The target was a DUF2267 domain-containing protein from Actinomycetes.

Target sequence: MATLQETLLAPDVRPNVIADGVTLVEEEVSDKGLIIKGAYKTVTAFASGIIHDAVETLLPEMIGKLDPFWADFQAAGGGSFGDYLAKNGEAASEALLAVTDERAKNSERAPIRKAYNAVRPSGVKNVEAALPRLGALIEKYAG

Starting minibinder sequence: SRLEKMYAKLKKLAKKSSNPKIMEAIVELIYSVFKAGLGNPSFREDARLIMFLDLMDDGKGDN

Predicted complex (target, then binder):
Amino acid sequence: MATLQETLLAPDVRPNVIADGVTLVEEEVSDKGLIIKGAYKTVTAFASGIIHDAVETLLPEMIGKLDPFWADFQAAGGGSFGDYLAKNGEAASEALLAVTDERAKNSERAPIRKAYNAVRPSGVKNVEAALPRLGALIEKYAG
Amino acid sequence: SRLEKMYAKLKKLAKKSSNPKIMEAIVELIYSVFKAGLGNPSFREDARLIMFLDLMDDGKGDN
């Protein structure tokens, strides 16, 4: 059985998955408060490609972290993967944050590591909130 | 400059946030990393992490 990475990151599919990932980020930002939305727009106006770059770099690894969840979902049968991830939200969120944990640990700048650690506790809940959209994205291509 | 305009706007937004100390710290990080330049892979990696930090903060206390 093909893994999520093999399915979603195949060369003929990957560009669409990355584009959908950018859309997902934009949709999650649209649900934020006015200050976060303003900050997002301000940074992206300065560095217009930074979100695509971040998604292109991080999403493939995060998709890989969800492969065990996908396999268990398929074995259970029924329902939507987004609901399955939300039901297992803390575990799924921690699996995704393991990607950014490693990247933050490897940052050469202590202030980056400190900022990440300060935000990480709230990040578990906020990543959980994105799981329905992420599950739908994955199921669109793997289901 | 475009960088200084971005920084000024972000600082103004950070002062209005429900958690201005955390937001101001993130804004200083944005400034320092983007000032160093995204052509350097190390700073580009840091910029990616900073953008993800925004998603990890829900901003719901801001409005």
């Amino acid at each position: 059985m093909a893994t999520l990475q093999e399915t979603l990151l195949a060369p003929d599919v990957r560009p669409n998955v990355i584009a959908d990932g950018v859309t997902l980020v934009e949709e999650e930002v649209s649900d934020k408060g006015l200050i976060i939305k303003g900050a997002y727009k301000t940074v992206t106006a300065f560095a217009s490609g930074i979100i695509h770059d971040a998604v292109e770099t991080l999403l493939p690894e995060m998709i890989g972290k969800l492969d065990p969840f996908w396999a268990d979902f398929q074995a259970a049968g029924g329902g939507s993967f987004g609901d399955y991830l939300a039901k297992n939200g803390e575990a799924a969120s921690e699996a995704l944050l393991a990607v950014t944990d490693e990247r933050a640990k490897n940052s050469e700048r202590a202030p980056i590591r400190k900022a990440y650690n300060a935000v990480r506790p709230s990040g578990v809940k906020n990543v959980e909130a994105a799981l329905p959209r992420l599950g739908a994205l994955i199921e669109k291509y793997a289901g | 400059s475009r960088l200084e305009k971005m920084y000024a706007k972000l600082k103004k937004l950070a002062k209005k946030s429900s958690n201005p100390k955390i937001m101001e710290a993130i804004v200083e990080l944005i400034y320092s990393v983007f000032k160093a330049g995204l052509g350097n892979p190390s700073f580009r990696e840091d910029a990616r992490l900073i953008m993800f930090l925004d998603l990890m903060d829900d901003g719901k206390g801001d409005n």

All structures and binding changes described here were predicted by a computational model, not measured.

## Design 1: R48N

The R48N mutation in binder helix 3 gave a poorer predicted binder than the start, which remained the working design. Arg48 had formed a salt bridge with target Asp53 and a hydrogen bond with target Thr57. The shorter, neutral asparagine kept the hydrogen bond but not the salt bridge, suggesting that the charge pairing mattered.

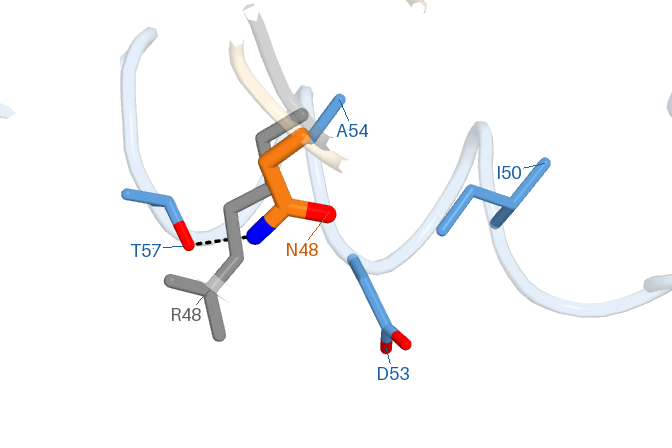
R48N beside target Ile50, Asp53, Ala54 and Thr57, with the old side chain in gray, the new one in orange and target residues in blue. Here and below, any dashes link polar atoms that lie close in one sampled model; the text follows the consensus of the predictions, so the two can differ.

## Design 2: L3I and L55D

With L3I in helix 1 and L55D in helix 3, the modelled interface deteriorated sharply, and both were dropped. Binder Leu3 had rested against target Phe46, and binder Leu55 against target Val25. The mutant could not be placed reliably on the target, so its contacts were unknown. A carboxylate beside a valine was a plausible cause, but neither mutation was tested alone.

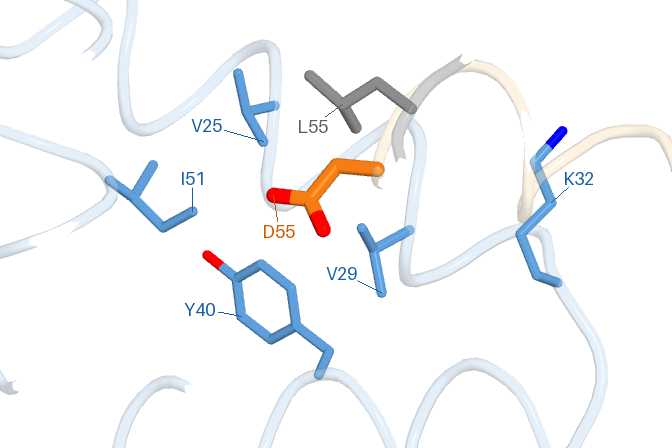
L55D with target Val25, Val29, Lys32, Tyr40 and Ile51.

## Design 3: D54L

D54L, in helix 3, produced a much better predicted binder and became the working design. Binder Asp54 had only grazed target Ile36, whereas leucine settled against target Ala39 and Tyr40. Burying a charge against such a nonpolar surface is costly, so the mutation probably removed a penalty while adding hydrophobic contact.

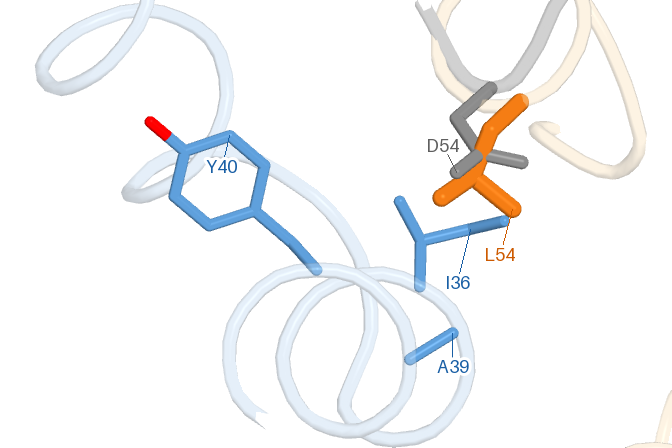
D54L with target Ile36, Ala39 and Tyr40.

## Design 4: L55R and N63W

Combining L55R with N63W at the binder's C-terminus left predicted binding about the same, and neither was kept. Arg55 made a salt bridge with target Glu28 and hydrogen-bonded to target Asn126, replacing a backbone hydrogen bond to target Lys32. Trp63 reached target Ile36, where asparagine had made no lasting contact. The cost of ordering flexible side chains and stripping away their water may have offset these additions.

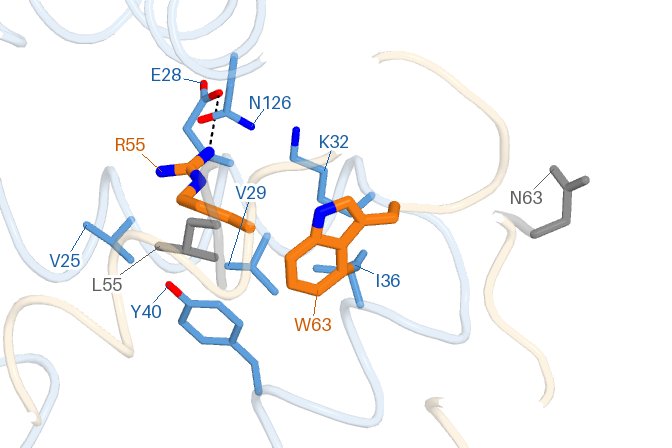
L55R and N63W with target Val25, Glu28, Val29, Lys32, Ile36, Tyr40 and Asn126.

## Design 5: D57Y

When D57Y was introduced in the loop after helix 3, the modelled interface deteriorated, so the working design kept Asp57. The aspartate had touched target Val119, while tyrosine lay against target Ile36 and made a backbone hydrogen bond to target Lys32. Binder helix 1 also lost contacts with target Thr42, Val43 and Phe46, so a shift in overall fit may have outweighed the local gain.

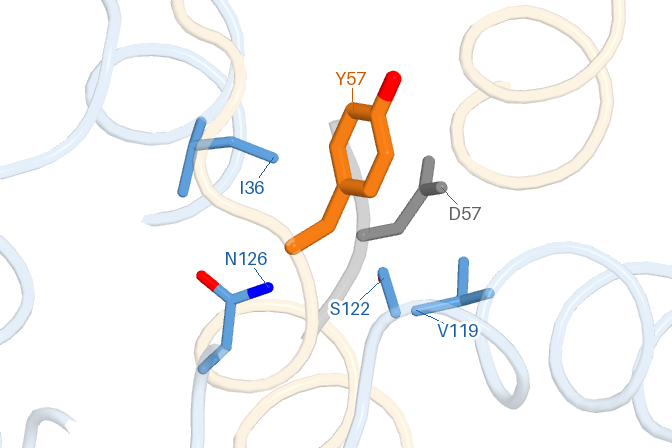
D57Y with target Ile36, Val119, Ser122 and Asn126.

## Design 6: R48M

The R48M variant was a poorer predicted binder and was set aside. Methionine lay along target Ala54, Thr57, Leu58 and Arg103, but lost arginine's salt bridge to target Asp53 and hydrogen bond to Thr57. Neither a polar nor a hydrophobic neutral residue had matched arginine, strengthening the case for a positive charge here.

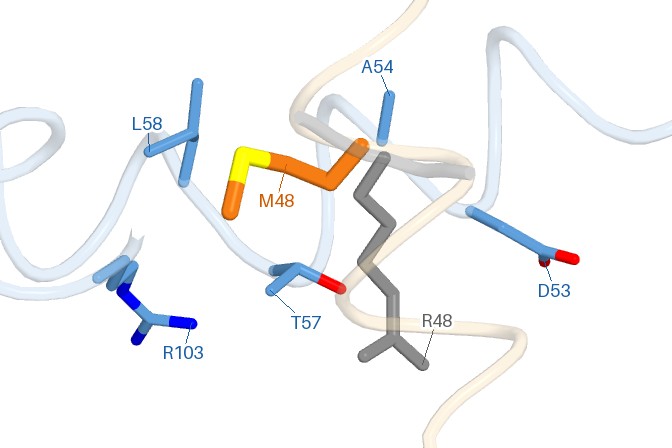
R48M with target Asp53, Ala54, Thr57, Leu58 and Arg103.

## Design 7: K9E

K9E reversed a charge in helix 1, and the modelled interface deteriorated, so Lys9 stayed. Both side chains touched target Thr42, and the only loss was between binder Leu54 and target Ala39. The contacts did not clearly explain the result.

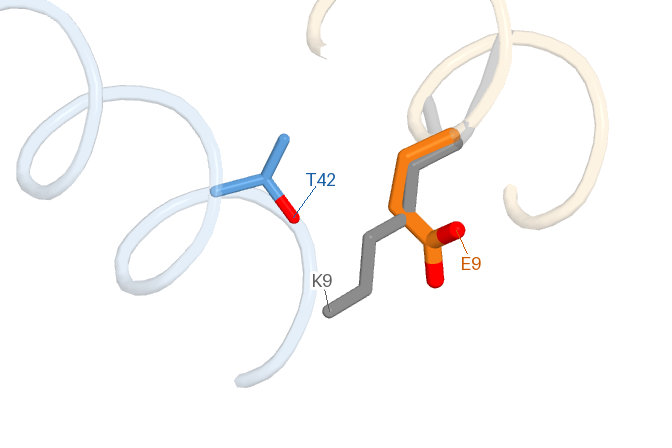
K9E with target Thr42.

## Design 8: E45D

Shortening a helix 3 side chain through E45D yielded a poorer predicted binder, which was discarded. Aspartate preserved the salt bridge with target Arg103, but nearby binder Ser42 lost hydrogen bonds to target Glu108 and Arg109. Reaching the same partner with a shorter side chain may have pulled this end of the helix out of position.

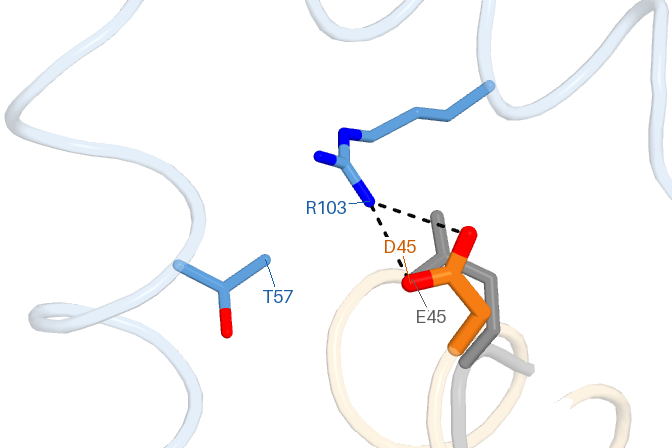
E45D with target Thr57 and Arg103.

## Design 9: L29A and F43A

With L29A in helix 2 and F43A in helix 3, the modelled interface improved, and both joined D54L in the working design. Ala29 retained leucine's contacts with target Pro111 and Ile112, while Ala43 gave up most of phenylalanine's contact with target Arg109. Binder Ala25 now reached target Ala115, and binder Ser32 reached target Pro111. Less bulk may have let helix 2 sit closer, although the effects of the two mutations could not be separated.

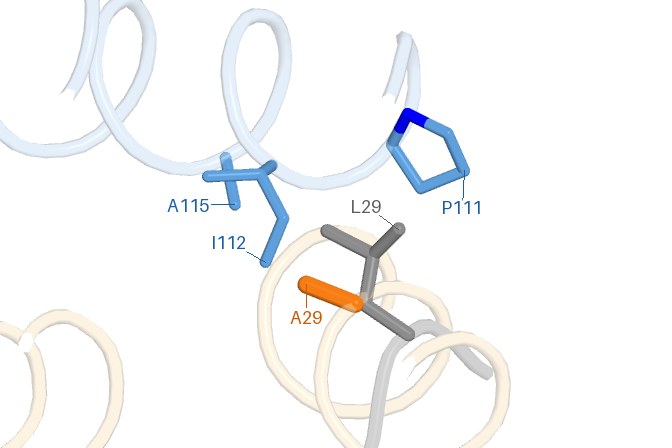
L29A with target Pro111, Ile112 and Ala115.

## Design 10: L38M

L38M, in the loop between helices 2 and 3, made no appreciable difference to predicted binding and was not adopted. Leucine had only brushed target Ala47, and methionine found no consistent partner, as might be expected at the edge of an interface.

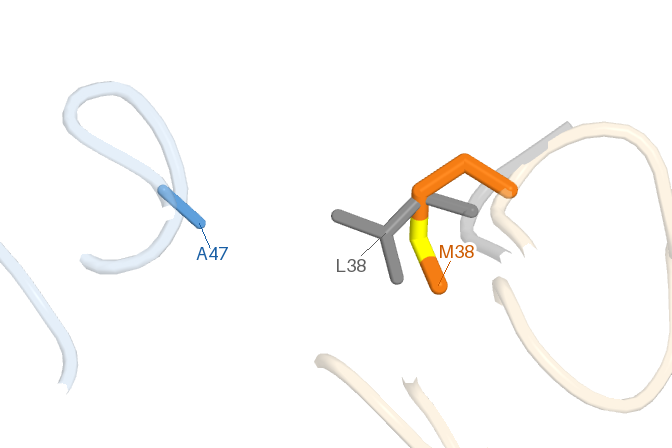
L38M with target Ala47.

## Design 11: L10A and A29E

Pairing L10A in helix 1 with A29E in helix 2 gave a much poorer predicted binder, and the working design stood. Ala10 lost leucine's contacts with target Ala39 and Thr42, and neighboring binder residues Lys9 and Leu13 also lost contacts. Glu29 touched target Pro111, Ile112 and Ala115, none of which could balance its charge. Lost packing, an unpaired charge or both could have caused the decline.

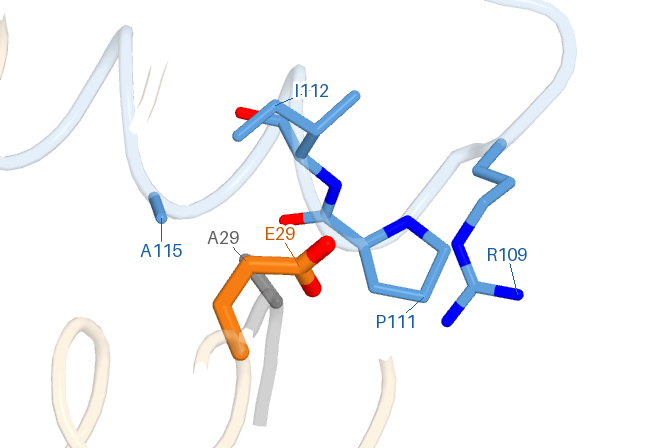
A29E with target Arg109, Pro111, Ile112 and Ala115.

## Design 12: K16W

After K16W in helix 1, the modelled interface was essentially unchanged, and lysine was retained. Either residue made only glancing contact with target Ile35. A large hydrophobic side chain apparently offered little where it had so little surface to cover.

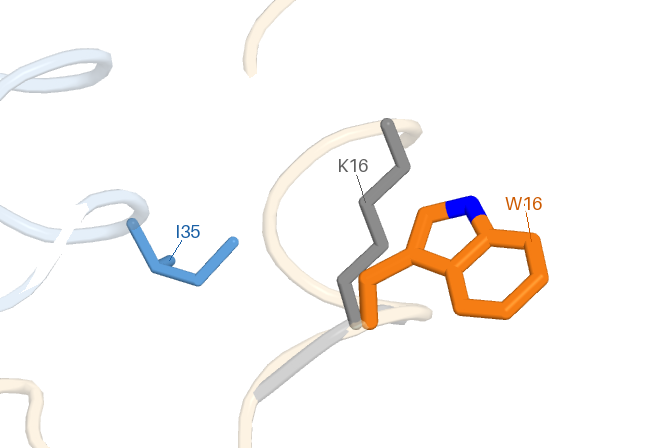
K16W with target Ile35.

## Design 13: D57Y

D57Y, now on a background containing L29A and F43A, gave a better predicted binder and entered the working design. Here Asp57 had touched target Ile36 and made a backbone hydrogen bond to target Lys32. Tyrosine kept only the Ile36 contact, for which an aromatic ring is chemically better suited.

Elsewhere, binder Leu13 regained target Ala39 and binder Ser32 hydrogen-bonded to target Arg109, though helix 3 lost some packing. The same mutation had lowered predicted binding in design 5, so its value seemed to depend on how the rest of the binder was seated.

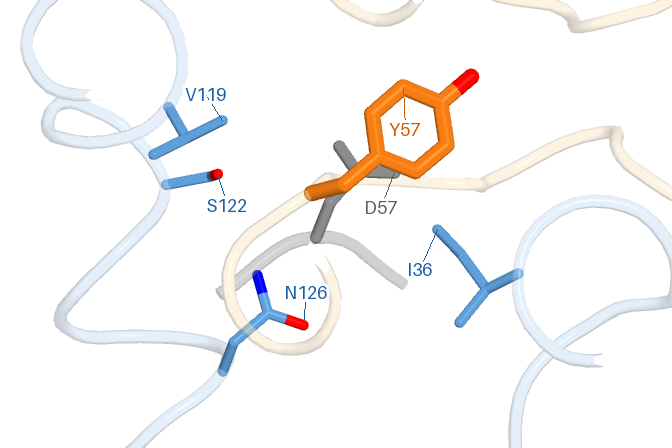
D57Y with target Ile36, Val119, Ser122 and Asn126.

## Design 14: R2L and S42W

R2L in helix 1 and S42W in helix 3 together made the modelled interface deteriorate, and neither was carried forward. Leu2 still lay against target Phe46 but could not hydrogen-bond to its backbone as arginine had. Trp42 exchanged serine's hydrogen bonds with target Arg109 for contact with target Glu108. The lost polar interactions were a likely cause, though this design alone could not show which mattered more.

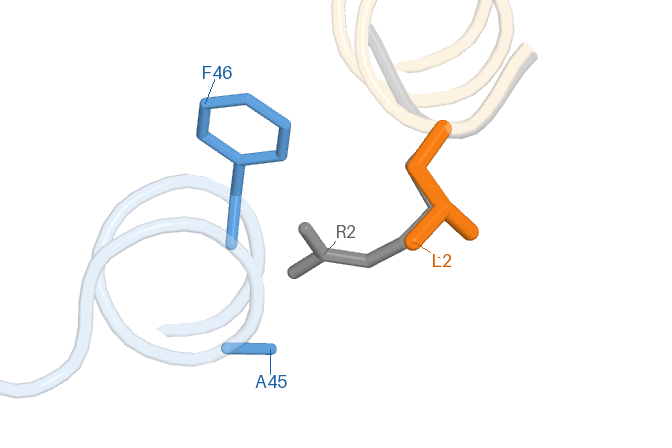
R2L with target Ala45 and Phe46.

## Design 15: L10N

The L10N variant was a poorer predicted binder, so Leu10 remained. Leucine had covered target Ala39, Thr42 and Val43, whereas asparagine offered only a hydrogen bond to Thr42, and other helix 1 contacts fell away. In line with design 11, this suggested that the position needed a sizeable nonpolar side chain.

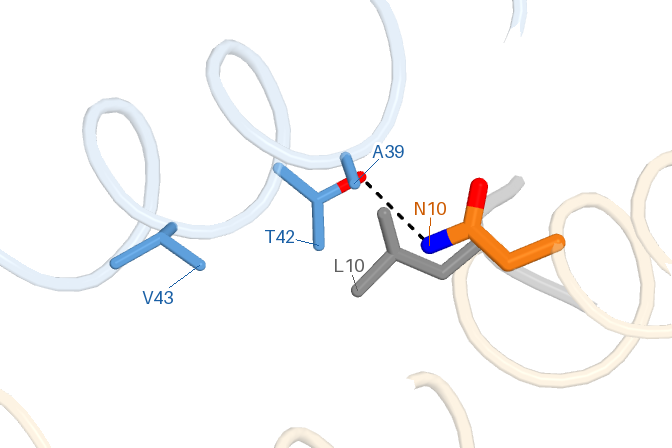
L10N with target Ala39, Thr42 and Val43.

## Design 16: A47I and N63H

With A47I in helix 3 and N63H at the C-terminus, the modelled interface deteriorated, and the pair was rejected. Ile47 touched target Ile50 just as alanine had, while His63 lost asparagine's faint contact with target Leu34. Binder Ser32 also separated from target Arg109. The branched isoleucine may have crowded the interface, but its effect was not isolated.

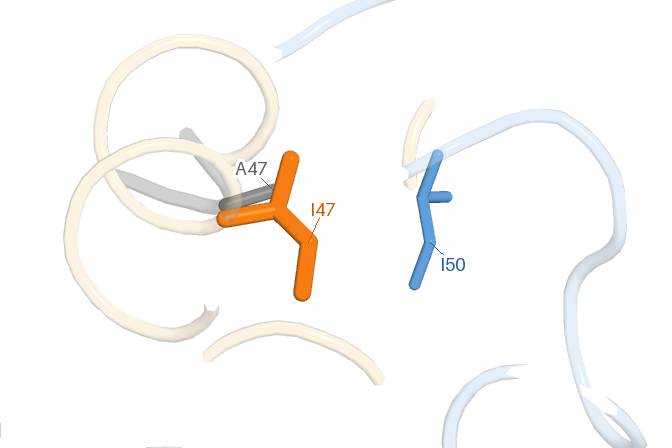
A47I with target Ile50.

## Design 17: R2K

R2K left predicted binding roughly level, and the working design kept arginine. Lysine maintained the packing against target Phe46 without the hydrogen bond to its backbone. That bond therefore looked dispensable, hinting that design 14 had suffered from S42W or from losing the positive charge at binder position 2.

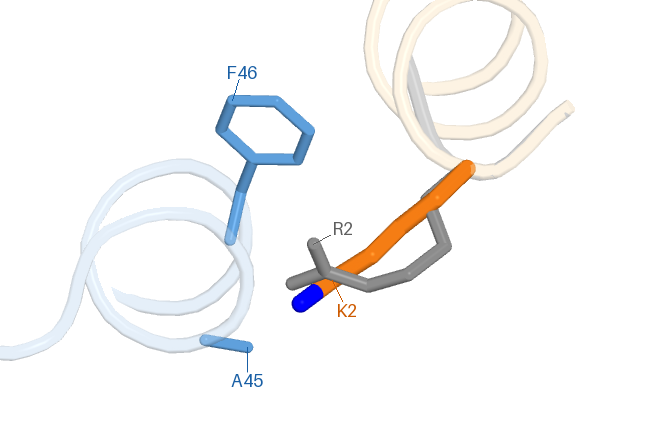
R2K with target Ala45 and Phe46.

## The final design and what the predictions favored

Design 13 was the best overall. It carried L29A, F43A, D54L and D57Y and was a much better predicted binder than the start, with a confidently modelled interface.

Final sequence: SRLEKMYAKLKKLAKKSSNPKIMEAIVEAIYSVFKAGLGNPSAREDARLIMFLLLMYDGKGDN

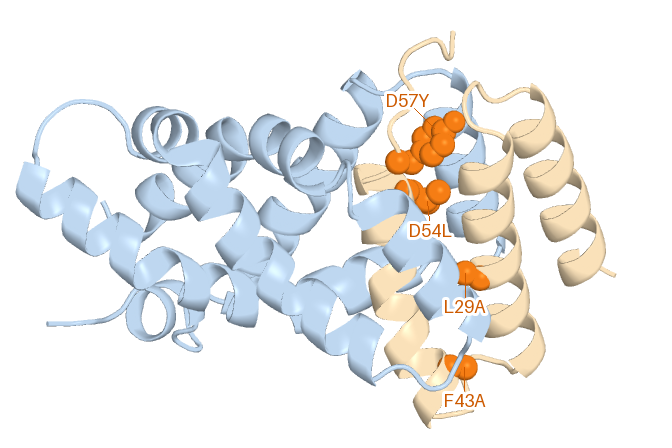
The final complex, with the target in pale blue, the binder in pale orange and side chains that differ from the start as orange spheres.

The predictions favored a broad hydrophobic face. In binder helix 1, Leu3, Met6, Leu10 and Leu13 covered the target helix from Ile35 to Phe46. In helix 3, Leu49, Met51, Phe52, Leu53 and Met56 met a surface including target Val25, Leu58, Leu97, Thr100 and Tyr116, although these binder positions were never varied. Leucine in place of aspartate at binder position 54 gave the largest predicted gain. It was not among the final model's steady contacts, so removing the charge may have been the main benefit.

Around that face, the predictions favored polar residues with suitable charge and reach: binder Arg48 for target Asp53, binder Glu45 for target Arg103, and probably a small hydrogen-bonding residue at binder position 42 for target Arg109. Alanines at binder positions 29 and 43 were favored as a pair, and Tyr57 only once they were present.

The binder changes to avoid, by these predictions, were neutralizing Arg48, shortening Glu45, reversing the charge of Lys9 and making Leu10 polar. Paired mutations also cast doubt on acids at positions 29 and 55 and on extra bulk at 42 and 47. Substitutions at the peripheral positions 16, 38 and 63 brought no predicted benefit.